# Mutating a minibinder against a bacterial flavodoxin-like protein

The binder covers a helical stretch of its target, a bacterial flavodoxin-like domain-containing protein, along with neighboring loops. This surface mixes exposed aromatic and aliphatic side chains with glycines and positively charged residues. The binder itself has 65 residues in three helices.

Target sequence: MRILIAFYSRTGFTKKACLELAQKLGADTEEIVDTTSRKGAIGWLYAGRDAIRKISTTIGPLQKDPAAYDLVVLGTPVWAWTLTPAIRAYLEQNKGKIKQAAFLCTMGGSGDDGAFRGMEKLLGQKPLATLALKTKQVAGNQYAGEIDEFTAGIQRN

Starting binder: MSKEEELIEFFKEVIRKMKNMNRDDLEDFVEQSEEKGPDILSSDLDEEVKKLYREVLRKARRKLR

Here is the predicted structure of the unmutated complex.
């Protein structure tokens, strides 16, 4: 099974979890670049607005073609109880190329349900598996069991 | 719709969602808002946007008590 993990990360927690998952799955990775500045207080405010108001962003050039993979794992932090604009843009541009998908998110306390519903709607298909991790779990390296369960869920299909 | 009209709608939605926001998310929102507030309030955003930002933060802080 050829697996791509395509993810967006602003503060590194989603990236950390996705890189660990890639090592366990033997997956390729693509870190999606949001070309809209999310720096500073104004960037933070507009990031929340764009996420909740479903405003797409421009993403940087992609190095990996999702059509070359059997499974694409989408990784996003939760912003304003939903997925990020970068992952929205990725899905809008590539949904027809994605054969099968799984979802991973990182969150402060909640919002995974809204993020996963938004991703499923954009993709137009149900994911094989979902995983929501709290950023404190990722920071404390307290998520190996959850990664193992997610990996097992993917391999069962 | 203008960038600031979308911000006003964003804040209205945050107020609605705050009613059922769990405590961890509320604490994170307040921490981020307090860190970023001085720059937001000193910016060239419309005063209506700044007023809503202040109200959202006030409501969030009250819910943490």
């Amino acid at each position: 099974m050829r697996i791509l993990i395509a993810f967006y990360s602003r503060t590194g927690f989603t990236k950390k979890a996705c890189l660990e998952l890639a090592q366990k799955l033997g997956a390729d990775t693509e870190e999606i670049v949001d070309t809209t500045s999310r720096k500073g207080a104004i960037g933070w405010l507009y990031a929340g607005r764009d996420a909740i108001r479903k405003i797409s962003t421009t993403i940087g050039p992609l190095q990996k073609d999702p059509a070359a993979y059997d499974l694409v794992v989408l990784g996003t932090p939760v912003w304003a109880w939903t997925l990020t604009p970068a992952i929205r843009a990725y899905l809008e541009q590539n949904k027809g190329k994605i054969k099968q998908a799984a979802f991973l998110c990182t969150m402060g306390g909640s919002g995974d349900d809204g993020a996963f519903r938004g991703m499923e709607k954009l993709l137009g298909q149900k994911p094989l598996a979902t995983l929501a991790l709290k950023t404190k779990q990722v920071a404390g390296n307290q998520y190996a069991g959850e990664i193992d369960e997610f990996t097992a869920g993917i391999q069962r299909n | 719709m203008s960038k600031e009209e979308e911000l006003i709608e964003f804040f209205k939605e945050v107020i609605r969602k705050m009613k059922n926001m769990n405590r961890d998310d509320l604490e994170d929102f307040v921490e981020q808002s307090e860190e970023k507030g001085p720059d937001i309030l000193s910016s060239d955003l419309d005063e209506e946007v700044k007023k809503l930002y202040r109200e959202v933060l006030r409501k969030a802080r009250r819910k943490l008590r």

All structures and binding outcomes here are computed predictions, with no affinity measurements behind them. Each mutant is built on and compared with the template, the best design so far, beginning with the starting binder.

1. Phe29Leu + Lys36Gln alters helix 2, where Phe29 packs on the target's Trp44 and Lys36 on its Ala41 and Trp44. The complex is predicted to be much looser than with the template. Gln36 keeps its packing and hydrogen-bonds to the Ala41 backbone, but Leu29 makes no steady contact, and the binder's Lys3 loses a backbone hydrogen bond to the target's Arg49. These losses may matter, though salt bridges also form elsewhere and the cause is unclear.

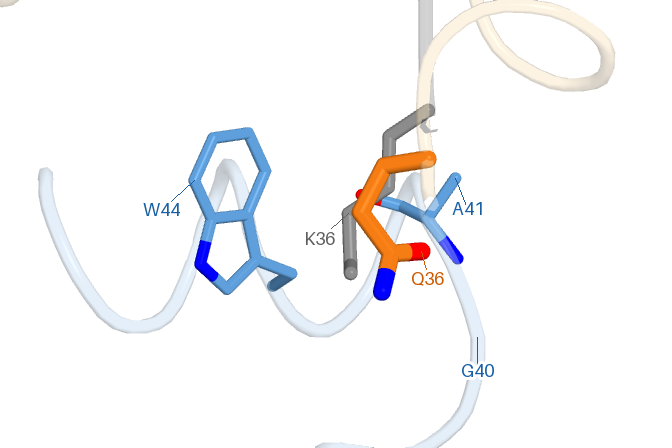
Lys36Gln beside the target's Gly40, Ala41 and Trp44, with the old side chain gray, the new one orange and target residues blue. Here and below, any dashes link polar atoms that lie close in one sampled model; only those that persist from model to model count as bonds in the text.

2. Leu7Lys + Met21Phe replaces the helix 1 leucine lying against the target's Leu45, Tyr46 and Arg49, and a loop methionine on its Trp81. Computed affinity is far lower than the template's. No reliable bound arrangement emerges. A lysine plausibly fits poorly in a greasy site beside an arginine, although Phe21 may contribute.

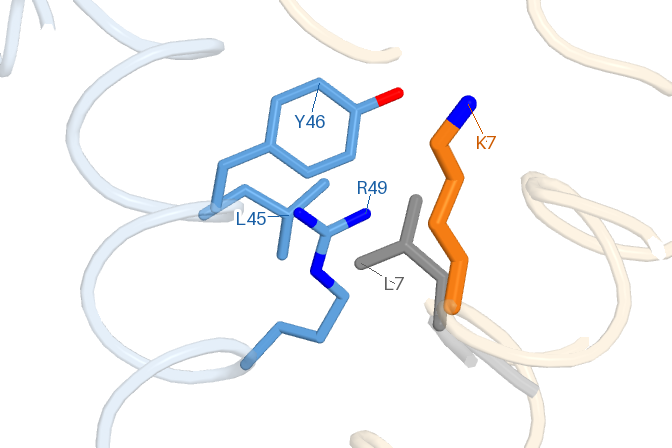
Leu7Lys overlaid on the earlier design's pose, near the target's Leu45, Tyr46 and Arg49.

3. Phe10Tyr + Ser33Gly changes a helix 1 ring resting on the target's Gly48, Arg49 and Ile52, and a helix 2 serine that grazes its Trp44. The predicted effect on binding is favorable, and this mutant becomes the template. Both new residues keep their predecessors' contacts, while the binder's Asn22 reaches the target's Gly109 and its Tyr53 reaches the target's Leu45. A small adjustment in fit may explain the gain.

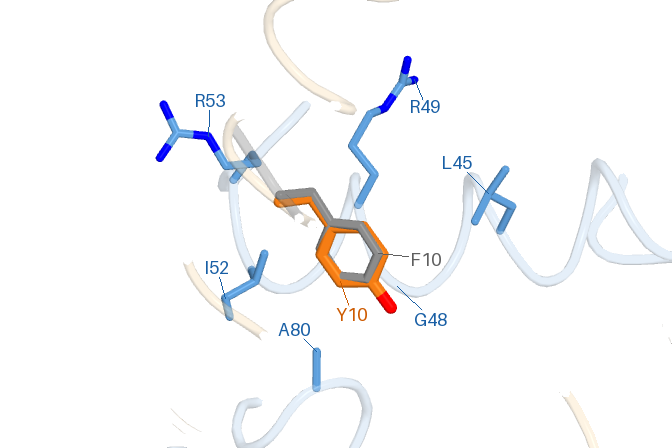
Phe10Tyr among the target's Gly48, Arg49 and Ile52.

4. Glu9Arg + Lys36Arg replaces a helix 1 glutamate lying on the target's Arg53 and the lysine on its Ala41 and Trp44. The mutant is expected to bind more weakly than the template. Packing persists, but Arg9 now sits close to the target's Arg53, and Arg36 close to the target's Arg10. Repulsion between like charges is the likely cost.

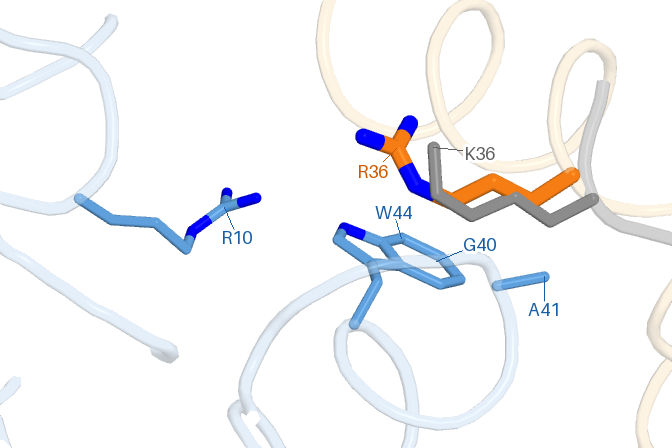
Lys36Arg with the target's Arg10, Ala41 and Trp44.

5. Phe11Leu + Lys17Arg alters helix 1, where Phe11 touches the target's Leu45 and Lys17 its Trp81. This binder outperforms the template in predicted binding and takes its place. Leu11 only brushes Leu45, but Arg17 spans the target's Ile52 and Trp81, and the binder's Tyr53 adds contact with the target's Trp44. Arginine's flat guanidinium group packs well against aromatic rings, which may help, though neither mutation is tested alone.

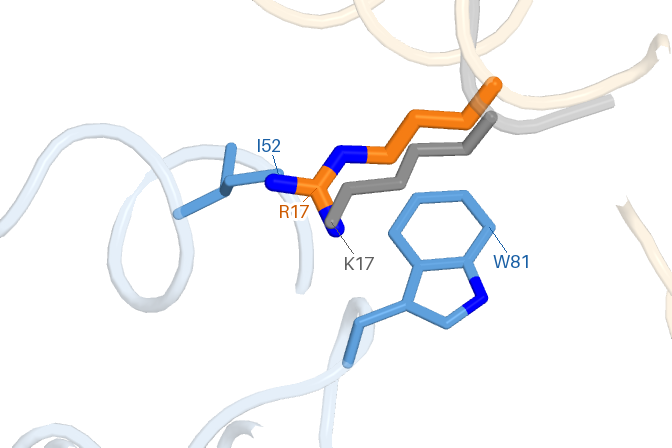
Lys17Arg next to the target's Ile52 and Trp81.

6. Leu7Gln + Glu9Asp + Tyr53Met touches three sites: Leu7 on the target's Leu45, Tyr46 and Arg49, Glu9 on its Arg53, and helix 3's Tyr53 on its Trp44 and Leu45. The modelled complex is much looser than with the template. The binder cannot be placed with confidence. Making position 7 polar while removing a ring from position 53 probably undermines the packing around the target's Leu45.

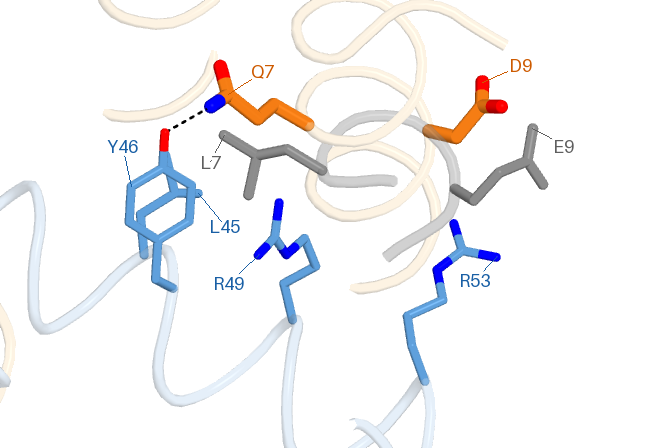
Leu7Gln and Glu9Asp by the target's Leu45, Tyr46, Arg49 and Arg53.

7. Ser2Thr + Lys36Asn + Asp39Glu changes a serine with no steady target contact, the lysine on the target's Ala41 and Trp44, and a helix 2 aspartate on Ala41. Predicted affinity is higher than the template's, so all three are carried forward. Asn36 preserves the packing without a positive charge, and the longer Glu39 hydrogen-bonds to the Ala41 backbone. Salt bridges also form from the binder's Glu6 and Glu27 to the target's Arg49 and Lys136, respectively. Better charge matching may underlie the gain.

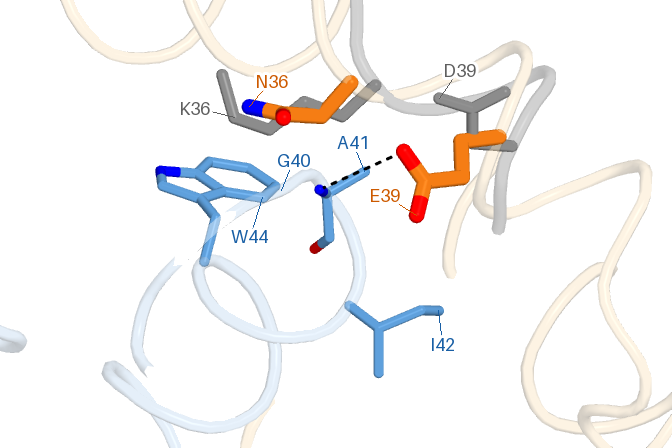
Lys36Asn and Asp39Glu near the target's Gly40, Ala41 and Trp44.

8. Tyr10Gln + Glu13Val replaces the ring on the target's Gly48, Arg49 and Ile52, and a helix 1 glutamate that also touches Ile52. The computed effect on binding is unfavorable. Both keep those contacts, and Gln10 adds hydrogen bonds to the backbone of the target's Leu45 and Arg49, but the binder's Val14 leaves the target's Trp81. The new bonds apparently do not make up for the lost ring and reduced packing.

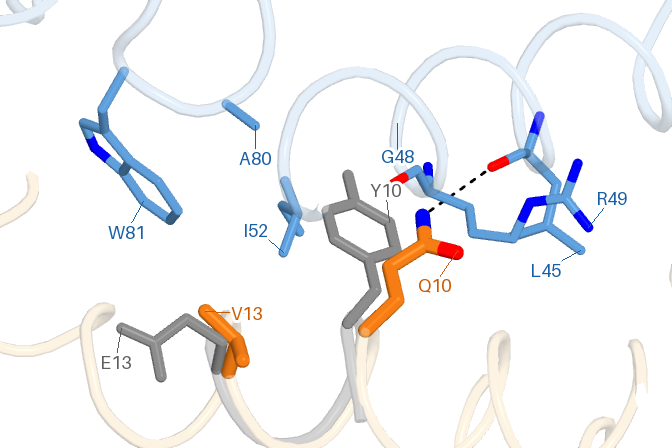
Tyr10Gln and Glu13Val against the target's Leu45, Gly48, Arg49 and Ile52.

9. Glu6Asp + Leu7Ile + Gln32Glu involves Glu6, salt-bridged to the target's Arg49 and Arg53, Leu7 on its Leu45, Tyr46 and Arg49, and Gln32, which packs on and hydrogen-bonds to its Trp44. Binding is expected to be far weaker than the template's. The shorter Asp6 bridges only to Arg53, while Ile7 and Glu32 keep their contacts. Lost reach and isoleucine's different branching may both count, but the contacts only partly explain so large a drop.

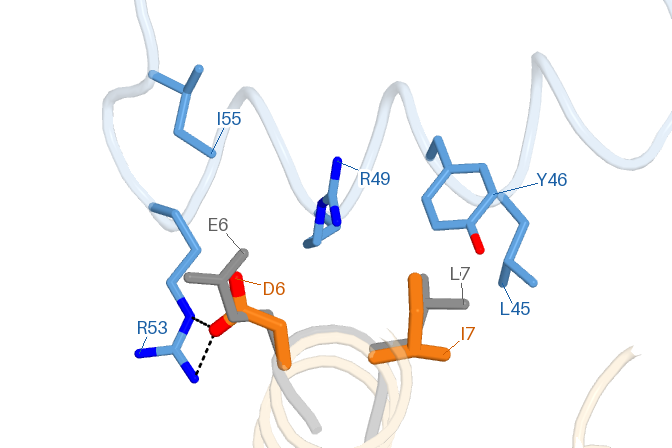
Leu7Ile and Glu6Asp facing the target's Leu45, Tyr46, Arg49 and Arg53.

10. Tyr10Phe + Asp24Ser takes the hydroxyl off the ring on the target's Gly48, Arg49 and Ile52, and replaces a helix 2 aspartate salt-bridged to its Lys134 and Lys136. This binder falls far short of the template in predicted binding. Phe10 packs on the same residues, whereas Ser24 merely skims the target's Gly108 and Gly109. The lost salt bridges are the clearest suspect, though the hydroxyl may matter too.

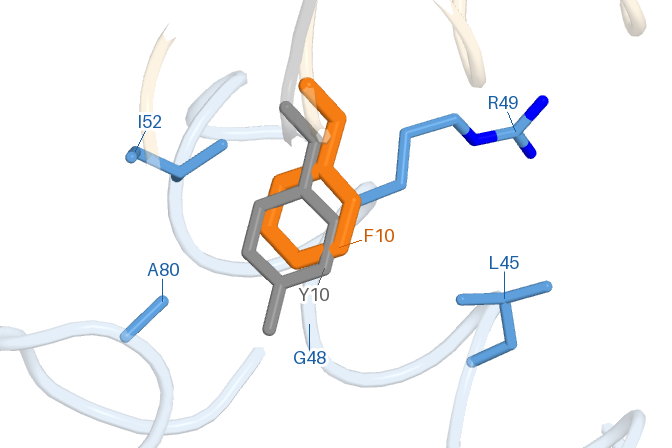
Tyr10Phe beside the target's Gly48, Arg49 and Ile52.

11. Asp28Val + Asn36Trp changes helix 2 residues that lie on the target's Gly108 and on its Ala41 and Trp44, respectively. The complex is predicted to be much looser than with the template. Val28 stays on Gly108 and Trp36 extends to the target's Gly40, but the binder's Glu39 loses its hydrogen bond to the Ala41 backbone. The bulky indole may disturb the local fit.

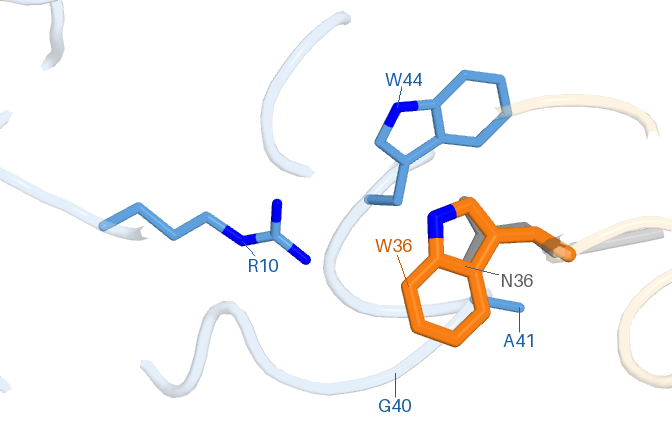
Asn36Trp with the target's Gly40, Ala41 and Trp44.

12. Leu7Ala + Arg17Lys shortens the side chain on the target's Leu45, Tyr46 and Arg49, and restores lysine against its Trp81. Modelled affinity is far below the template's. Lys17 still meets Trp81, but Ala7 loses Leu45 and hardly reaches the other two. The binder's Glu6 also lets go of the target's Arg53, and its Val14 of Trp81. An underfilled site at position 7 probably unsettles helix 1.

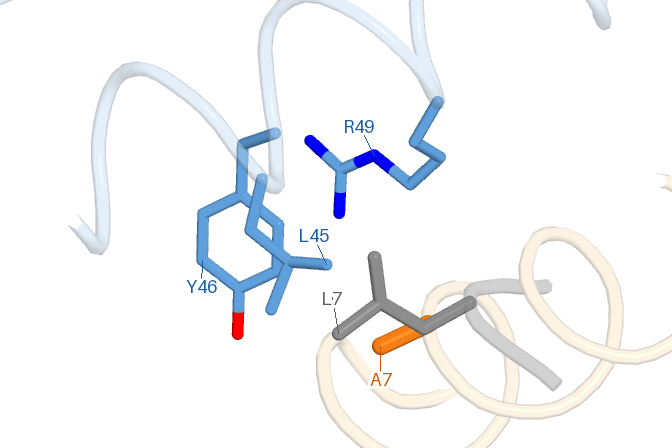
Leu7Ala opposite the target's Leu45, Tyr46 and Arg49.

13. Met1Gly + Tyr10Lys + Leu45Gly replaces a terminal methionine grazing the target's Arg53, the ring on its Gly48, Arg49 and Ile52, and the binder's own loop Leu45, which contacts the target's Ile42. The predicted effect on binding is strongly unfavorable. No dependable complex is obtained, plausibly because two hydrophobic contacts are removed and a positive charge is brought toward Arg49.

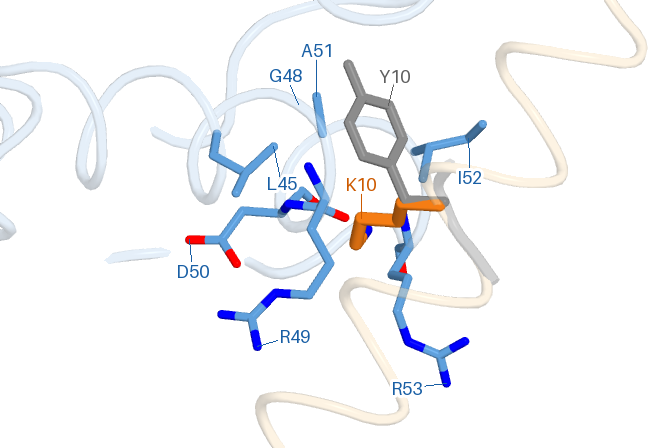
Tyr10Lys superimposed on the earlier design's pose, by the target's Gly48, Arg49 and Ile52.

14. Tyr10Asp + Asp24Thr + Asp25Leu alters the ring on the target's Gly48, Arg49 and Ile52, the aspartate paired with its Lys134 and Lys136, and an aspartate hydrogen-bonded to its Gly109 and Ser110. The mutant is expected to bind far more weakly than the template. Its position on the target is uncertain. Aspartate cannot supply a ring's packing surface, and threonine and leucine lack the carboxylates behind those polar contacts, so both helices probably suffer.

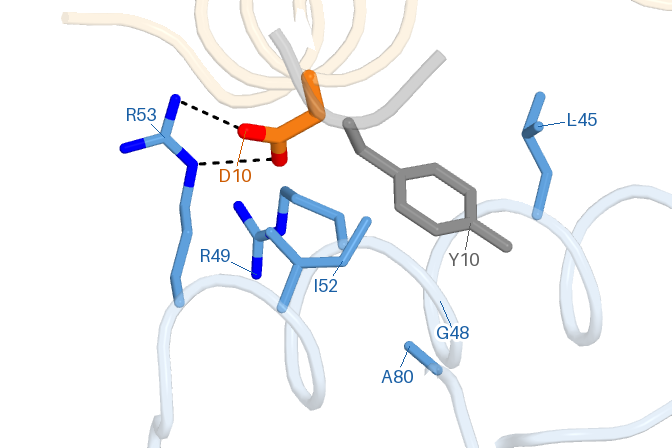
Tyr10Asp near the target's Gly48, Arg49 and Ile52.

15. Lys3Glu + Leu7Arg + Ser43Val changes Lys3 on the target's Tyr46, Leu7 on its Leu45, Tyr46 and Arg49, and a loop serine in slight contact with its Ile42. In the prediction, this binder greatly underperforms the template. It finds no convincing binding mode. Arg7 would put a charge in a hydrophobic site beside Arg49, a likely but unisolated cause.

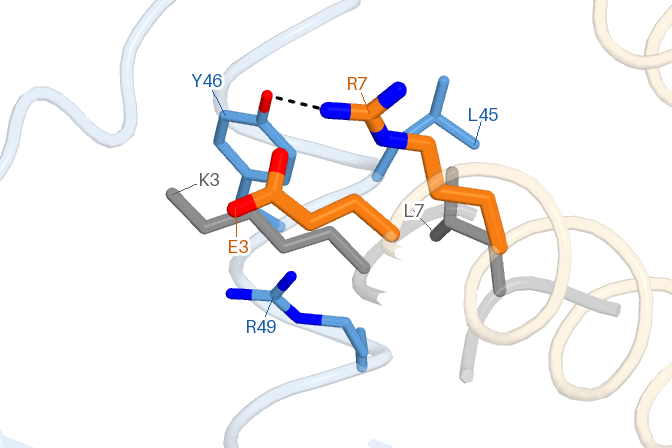
Leu7Arg and Lys3Glu alongside the target's Leu45, Tyr46 and Arg49.

16. Asp28Thr + Phe29Met replaces helix 2 neighbors resting on the target's Gly108 and Trp44, respectively. The modelled complex is about as tight as with the template, which is retained. Thr28 keeps its contact, while Met29 has no lasting one. Neither this charge nor this ring seems essential here, so the lost ring alone may not account for mutant 1.

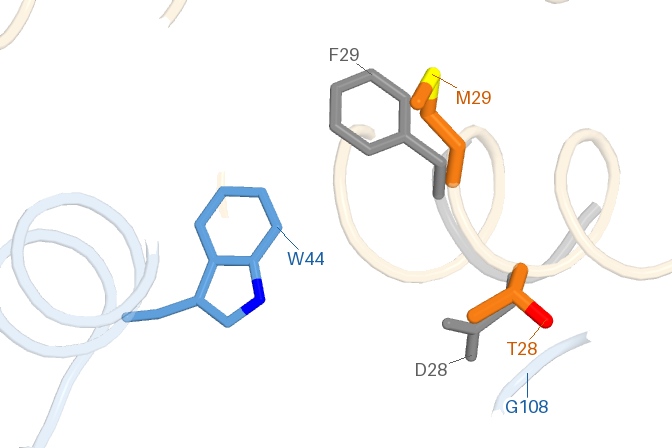
Asp28Thr and Phe29Met with the target's Trp44 and Gly108.

17. Tyr10His + Asp24Ser + Ile40Pro involves the ring on the target's Gly48, Arg49 and Ile52, the aspartate bridging its Lys134 and Lys136, and a helix 2 isoleucine on its Ala41, Trp44 and Leu45. Computed affinity is far lower than the template's. No trustworthy docking results. Histidine is smaller and more polar than tyrosine, serine cannot form salt bridges, and proline can distort a helix; any of these could contribute.

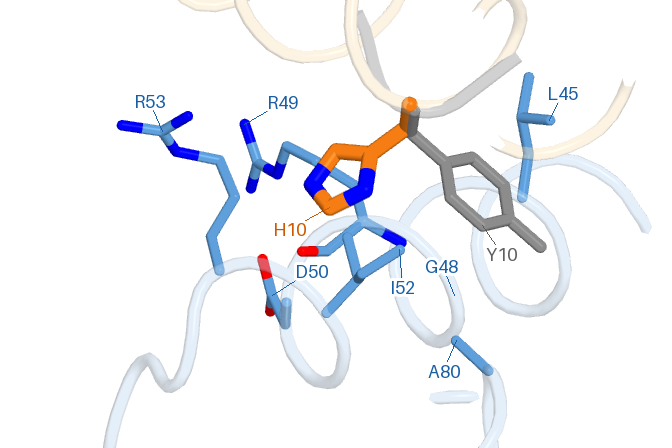
Tyr10His placed on the earlier design's pose, near the target's Gly48, Arg49 and Ile52.

18. Ile8Val + Gln32Lys + Leu52Ile changes two residues without steady target contacts, in helices 1 and 3, and the glutamine that packs on and hydrogen-bonds to the target's Trp44. The predicted effect on binding is favorable, making this the template. Lys32 keeps the packing but loses the hydrogen bond, and the binder's Val8 and Ile52 stay off the interface. The contacts do not explain the gain; lysine lying along the indole, or altered packing within the binder, might.

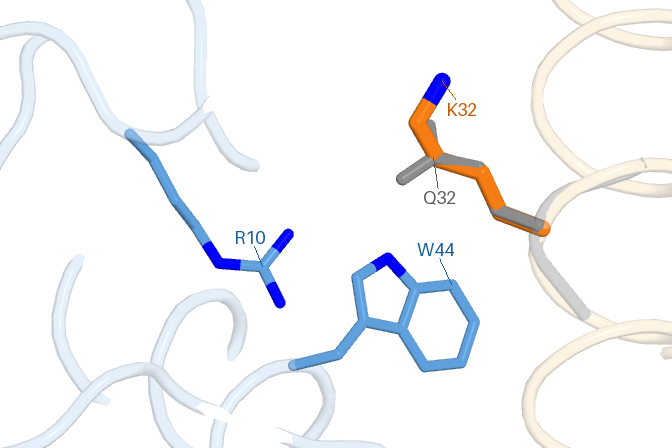
Gln32Lys with the target's Arg10 and Trp44.

Mutant 18 is the best design overall, with a confidently modelled interface and predicted binding far stronger than the starting binder's. It carries Ser2Thr + Ile8Val + Phe10Tyr + Phe11Leu + Lys17Arg + Gln32Lys + Ser33Gly + Lys36Asn + Asp39Glu + Leu52Ile.

Final binder: MTKEEELVEYLKEVIRRMKNMNRDDLEDFVEKGEENGPEILSSDLDEEVKKIYREVLRKARRKLR

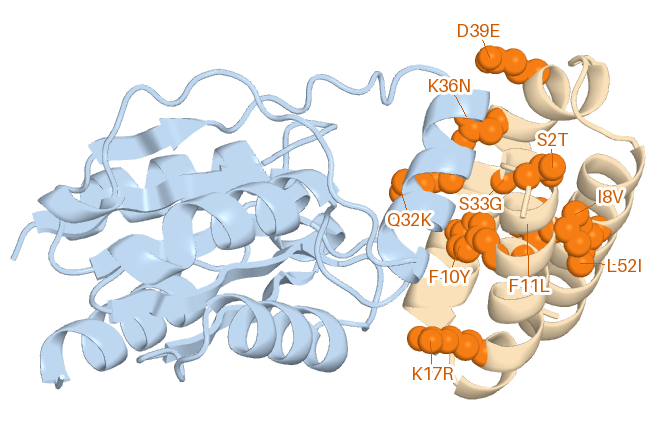
The whole final complex, with the target pale blue, the binder pale orange and side chains that differ from the start as orange spheres.

Because the mutations come in groups, preferences at single positions are inferences. The predictions favor a binder that covers the target's hydrophobic helical face: leucine at 7 against Leu45, Tyr46 and Arg49, and an aromatic ring at 10, preferably tyrosine, over Gly48 and Ile52. The binder's Ile40 and Tyr53 cover the target's Trp44 and Leu45, while its Val14, Arg17 and Met21 meet the target's Trp81.

Around this core, the predictions favor acidic side chains: glutamate at 6 for the target's Arg49 and Arg53, Asp24 and Glu27 for its Lys134 and Lys136, Asp25 for its Gly109 and Ser110, and glutamate at 39 for its Ala41 backbone. A small, neutral asparagine suits position 36, and positions 28 and 29 allow some variation. They disfavor shrinking position 7 or making it polar, giving up the tyrosine at 10 or the charge at 24, adding bulk at 36, and placing arginines at 9 and 36, close to the target's own.